Substitutions in a minibinder against an IrrE N-terminal-like domain-containing protein

The target is an IrrE N-terminal-like domain-containing protein from Schleiferilactobacillus, possibly represented here by a single domain.

Target sequence: MIVTMDEEYQELFNQVLDYARRRGVGFILTKELQPDTPSASDPAKSLVVINMCWRDQKQLPYIAAHEIGHCLDGDGSSILYFTTTANHSKYEYHANKKAFEILLPLTIDGDCQPDQINAVDWMGKLHIPSWEVDSVQESVAEYLF

Starting 84-residue minibinder: QNYDALVALSKDEDGTYNINTDIDPDDPDYEEKKKSILKRYLPIILLMIGHGGEPKPVKEDVDPKSSFKYTKEELEELYEKYKN

The site comprises strands, loops and some helical positions, mainly within target Ile28–Val49 and Ser77–Glu92. All structures and binding effects described here are computed predictions rather than experimental measurements. Each trial modifies the best design so far, and its substitutions carry forward only where stated.

1. L9Y and K56T replace binder strand residue Leu9, which touches target Ile79, and loop residue Lys56, whose backbone hydrogen-bonds with that of target Ser77. The pair would seem to leave predicted affinity lower. No reliable complex emerges, so the cause is unresolved.

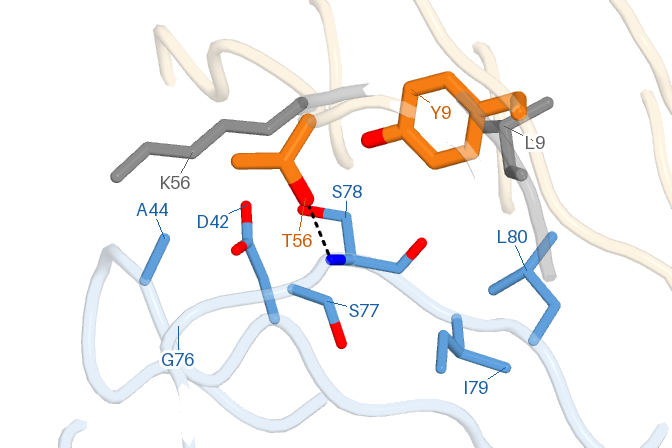
L9Y and K56T near target Ser77 and Ile79, with old side chains gray, new ones orange and target residues blue. Here and below, any dashes link polar atoms that lie close in one sampled model; the discussion ignores those that don't recur across predictions.

2. Y41N and L47V alter the binder's first helix, where Tyr41 contacts target Pro38 and Tyr81, and Leu47 contacts target Thr30 and Val49. In predicted binding, the variant is inferior to the best design so far. Its placement is uncertain, but both substitutions remove nonpolar surface, which may matter.

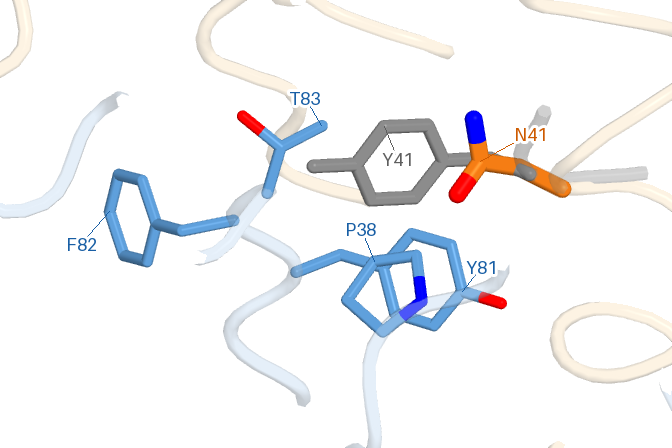
Y41N beside target Pro38 and Tyr81.

3. Y41I and D61M remove the same binder tyrosine and loop residue Asp61, which forms a salt bridge with target Lys90 and a hydrogen bond with target Tyr91. Computed affinity decreases. Without a dependable pose, loss of the ring and loss of the charge both remain plausible causes.

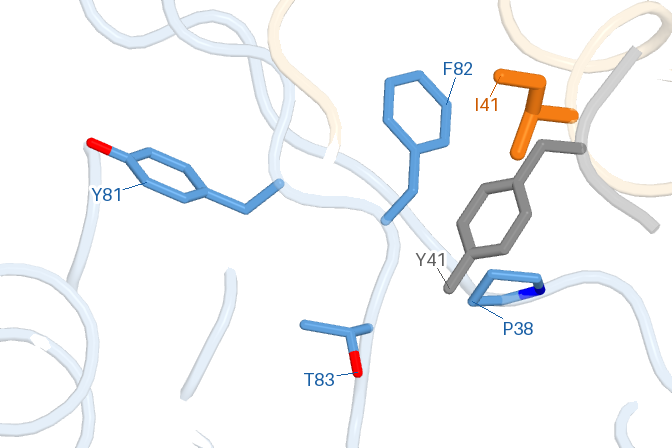
Y41I beside target Pro38 and Tyr81.

4. A5K and K56R change binder loop residues Ala5, which grazes target Phe82 and Thr83, and Lys56, paired with target Ser77. Modelled binding comes out about equal to that of the best design so far. Binder Lys5 remains peripheral, while Arg56 touches target Ala44 and makes a backbone hydrogen bond to target Ser78. A new salt bridge between binder Arg40 and target Asp36 brings no evident net benefit.

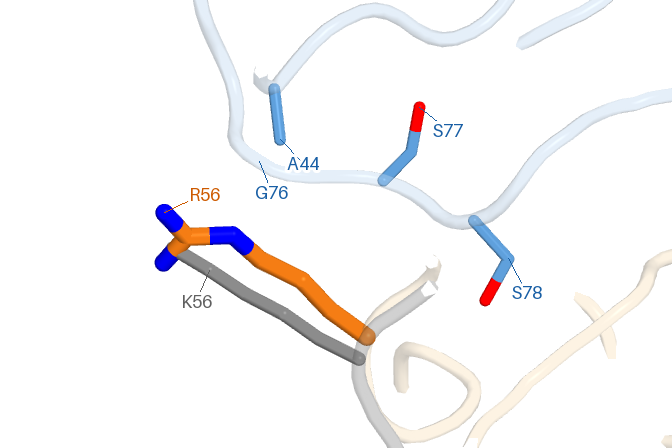
K56R near target Ala44, Ser77 and Ser78.

5. L6D and L9M replace binder loop residue Leu6, against target Tyr81, and Leu9, against target Ile79. Together they appear to raise predicted affinity, and both are kept. The pose shifts: binder Asp6 meets target Ala86 and His88, while Met9 lies against target Leu80 and Phe82 and pairs its backbone with Leu80. Binder Ile44 and Ile45 also reach Phe82. Strand pairing and burial of this ring may outweigh contacts lost elsewhere, though neither substitution can be credited alone.

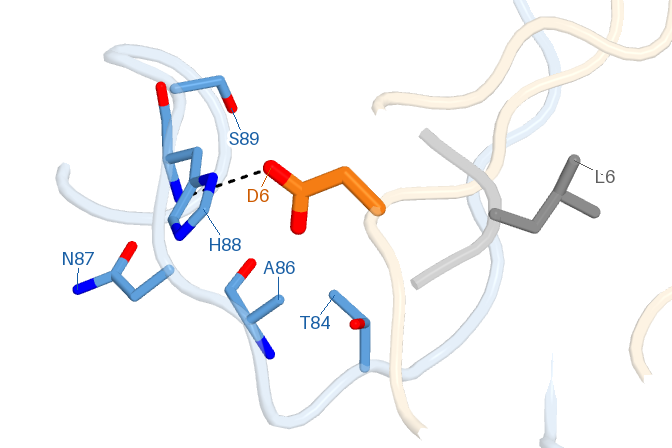
L6D near target Ala86 and His88, with the old binder superimposed on the new pose.

6. P43Y and H51K affect the binder helix, where Pro43 skims target Leu33 and Thr37, and His51 rests on target Ile28. For binding, the variant is predicted to be far inferior to the best design so far. No credible pose is obtained. Added bulk at position 43 or a charge beside nonpolar Ile28 could be responsible.

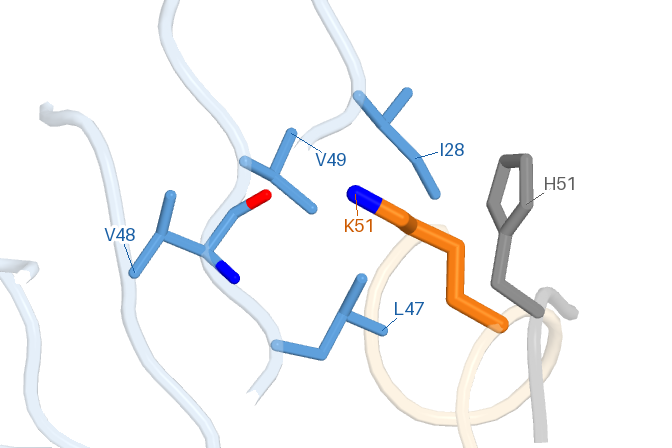
H51K near target Ile28, with the variant superimposed on the earlier design's pose.

7. D6N and M9I replace binder Asp6, beside target Ala86 and His88, and Met9, on target Leu80 and Phe82. Predicted affinity falls. In a shifted pose, binder Asn6 hydrogen-bonds to target Thr83, and Ile9 retains the backbone pairing but loses the packing. Binder Ala5 also loses its hydrogen bond to target Thr84. The shorter, branched isoleucine may fit less well, although its effect is not isolated.

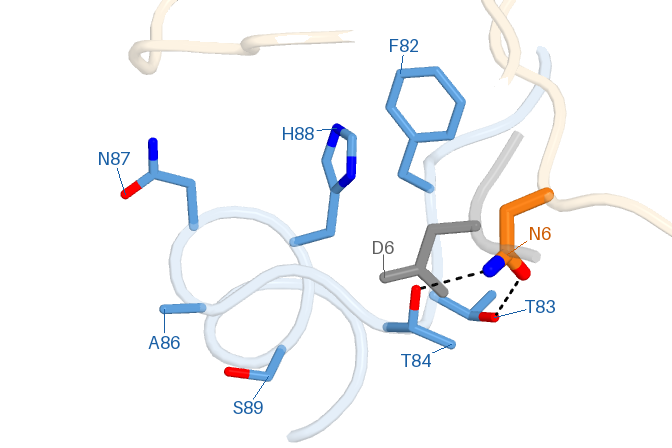
D6N near target Thr83, Ala86 and His88.

8. G53L adds a side chain to a binder loop glycine that only brushes target Asp42 and Leu80. Predicted binding comes out far stronger than for the best design so far, and the substitution is kept. Binder Leu53 settles against target Lys45 and Leu47, probably covering nonpolar surface that glycine leaves exposed, including the lysine's hydrocarbon stem. Elsewhere, binder Asp6 gains a hydrogen bond to the target Ser89 backbone.

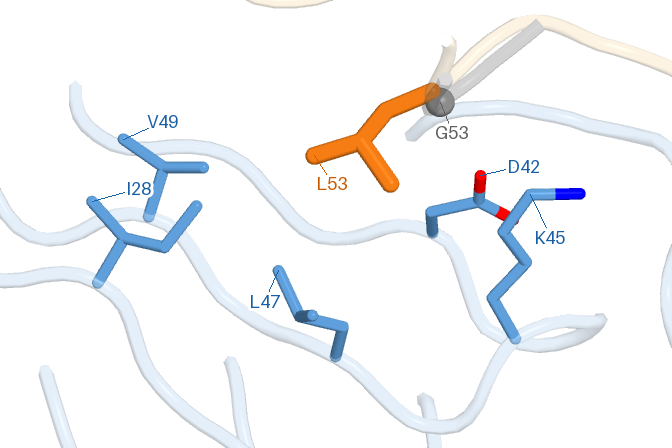
G53L near target Asp42, Lys45 and Leu47.

9. I44S shortens a binder helix residue surrounded by target Leu33, Thr37, Pro38, Ala40, Val49 and Phe82. The variant is expected to bind less well than the best design so far. Binder Ser44 hydrogen-bonds to the target Pro38 backbone but keeps only the packing against Phe82. The polar bond apparently cannot make up for vacating a largely hydrophobic pocket.

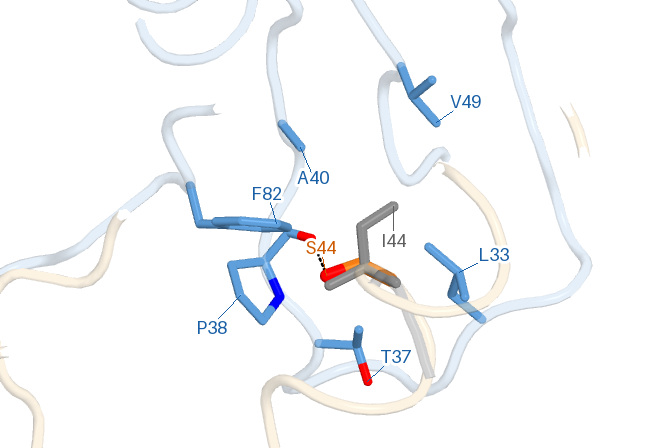
I44S among target Leu33, Pro38, Val49 and Phe82.

10. V62M lengthens a binder loop residue that contacts target Tyr91. Computed affinity roughly matches that of the best design so far, and valine stays. Binder Met62 touches target Ile79 instead, suggesting an exchange of comparable contacts.

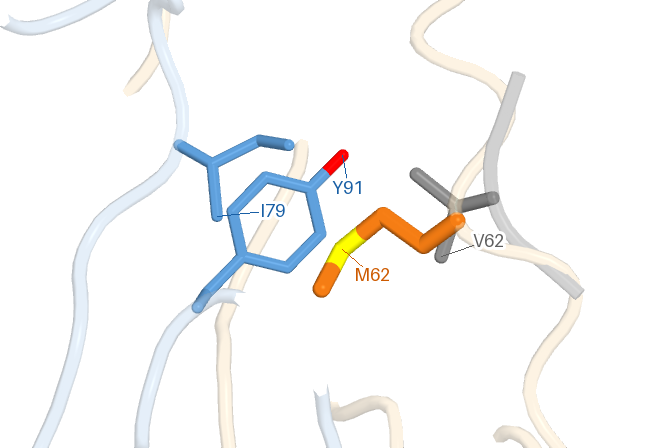
V62M near target Ile79 and Tyr91.

11. G52E and P55L alter a binder loop where Gly52 lightly touches target Lys45 and Pro55 sits on target Leu80. Modelled binding comes out far weaker. Binder Glu52 makes a backbone hydrogen bond to Lys45, but Leu55 scarcely reaches target Ser78, and binder Leu53 trades target Leu47 for Leu80. The glycine and proline may shape the loop so that Leu53 sits well.

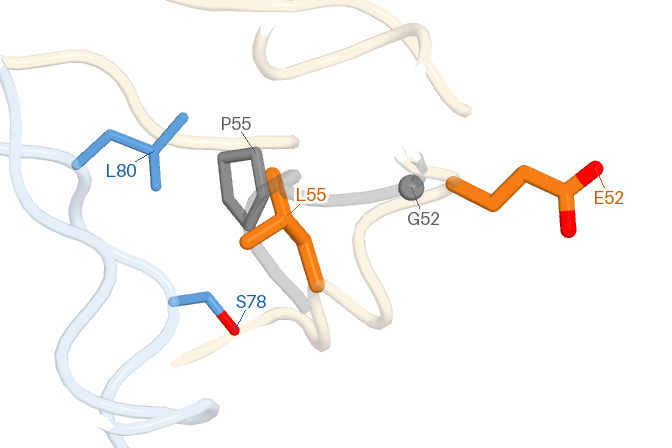
G52E and P55L with target Ser78 and Leu80.

12. D6H and I44Q replace binder Asp6, hydrogen-bonded to the target Ser89 backbone, and the pocket-filling Ile44. In predicted binding, the result is far inferior to the best design so far. Binder His6 loses that bond and touches target Tyr81, while Gln44 keeps much of the packing and hydrogen-bonds to the target Pro38 backbone. As with serine, polarity in this pocket may be costly, though D6H could also contribute.

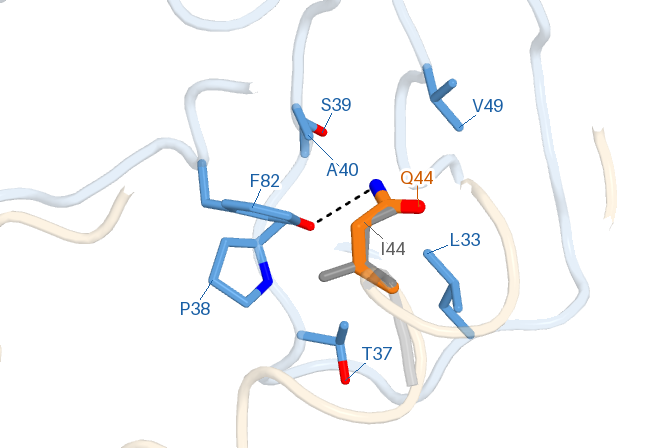
I44Q among target Leu33, Pro38, Ala40, Val49 and Phe82.

13. Y41F and K56P change binder Tyr41, against target Pro38, Phe82 and Thr84, and Lys56, now barely reaching target Ala44 and Ser78. Predicted affinity decreases. Binder Phe41 keeps the same partners and Pro56 meets target Ser78, so these contacts do not explain the decline. Binder Ala8 and Leu47 lose target Tyr81 and Glu32, respectively, which may point to an indirect effect.

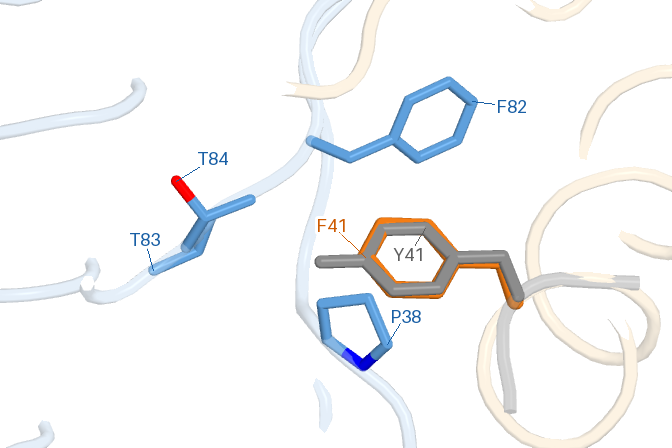
Y41F beside target Pro38, Phe82 and Thr84.

14. M9Y and E60H replace binder Met9, on target Leu80 and Phe82, and loop residue Glu60, which hydrogen-bonds to target Ser78 and touches target Ile79. Computed binding comes out far weaker. Binder Tyr9 keeps the packing but loses the backbone pairing, and His60 makes no lasting contact. Either loss could account for the result.

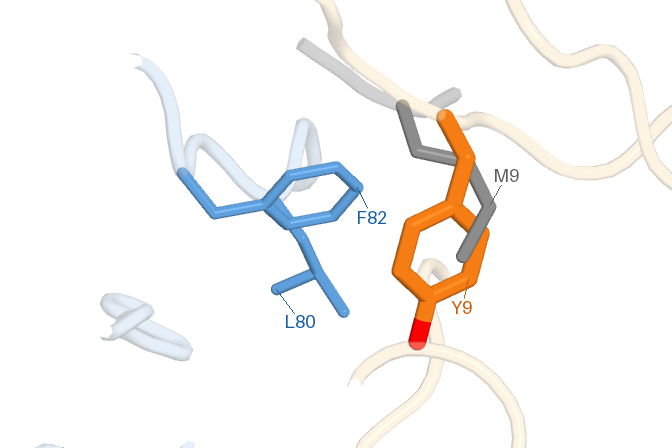
M9Y beside target Leu80 and Phe82.

15. V7F and M9W enlarge binder strand residues Val7, on target Phe82, and Met9, on target Leu80 and Phe82. They would seem to leave predicted affinity far lower. The binder cannot be placed reliably, perhaps because large rings crowd the paired strands.

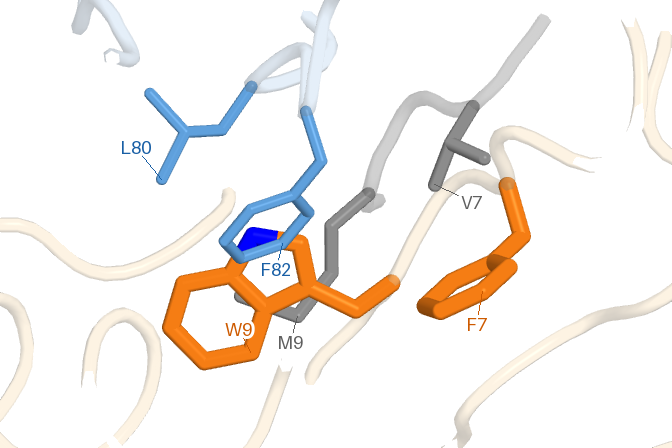
V7F and M9W beside target Leu80 and Phe82.

16. P43L and G52I replace binder Pro43, at the fringe of target Leu33 and Thr37, and Gly52, just reaching target Lys45. The variant is predicted to bind far less well than the best design so far. No trustworthy pose results. Since both original residues make little contact, their value may lie in backbone geometry.

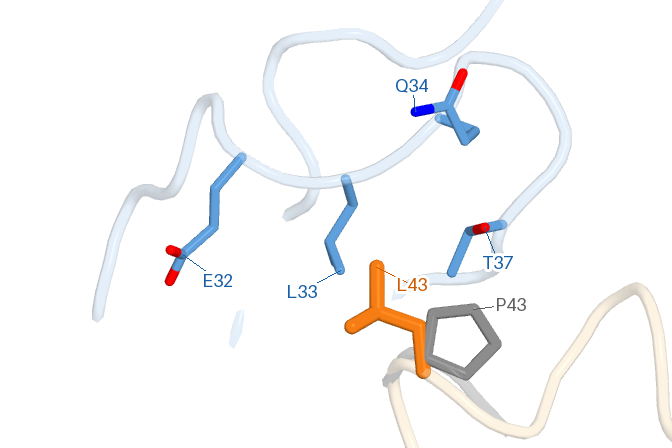
P43L near target Leu33 and Thr37, with the variant superimposed on the earlier design's pose.

17. I45M and L47Y alter binder helix residues Ile45, on target Phe82, and Leu47, on target Glu32 and Leu33. Predicted affinity increases, and both are kept. Binder Met45 stays on Phe82, while Tyr47 retains its predecessor's partners, adds target Thr30 and Val49, and hydrogen-bonds to Thr30. A hydroxyl-bearing ring plausibly suits this mixed polar and nonpolar patch, but the substitutions are not tested separately.

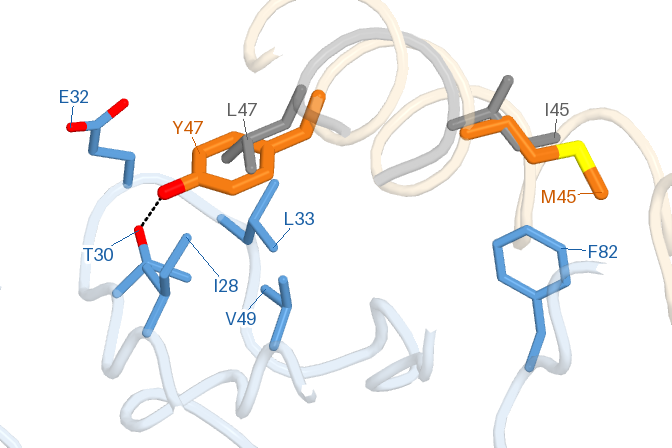
I45M and L47Y with target Thr30, Glu32, Leu33, Val49 and Phe82.

The highest-ranked variant is that of trial 17, carrying L6D, L9M, I45M, L47Y and G53L. Its interface is modelled with confidence, and its predicted binding is far stronger than that of the starting design.

Final sequence: QNYDADVAMSKDEDGTYNINTDIDPDDPDYEEKKKSILKRYLPIMLYMIGHGLEPKPVKEDVDPKSSFKYTKEELEELYEKYKN

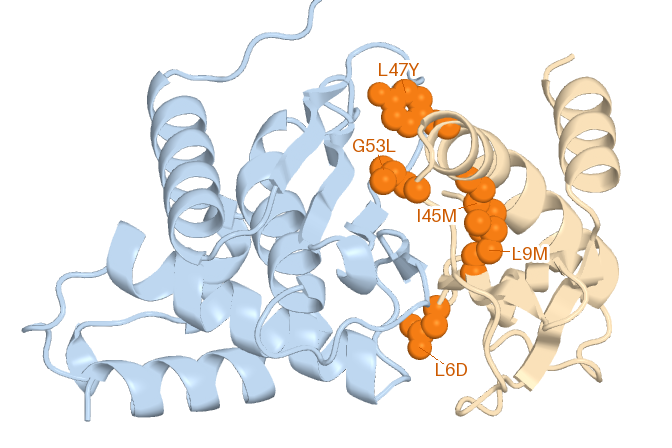
The final complex, with the target pale blue, the binder pale orange and side chains that differ from the start as orange spheres.

The predictions favor a binder that pairs a strand with the backbone of target Leu80 and Phe82 and lays a largely nonpolar helix alongside. On the binder strand, they favor Val7 and flexible Met9, preceded by Asp6 hydrogen-bonding to the target backbone at His88 and Ser89. On the binder helix, they favor hydrophobic Ile44 in the pocket, supported by Tyr41, Met45 and Met48, with Tyr47 reaching target Thr30. In the following loop, they favor leucine at position 53, against target Lys45 and Leu47. The evidence is clearest for binder positions 44 and 53, each changed alone, while position 62 accepts either valine or methionine.

The predictions disfavor polar residues at binder position 44. On the weaker evidence of paired substitutions, they also disfavor aromatic rings at position 9 and replacement of binder Tyr41, Pro43, Gly52 or Pro55.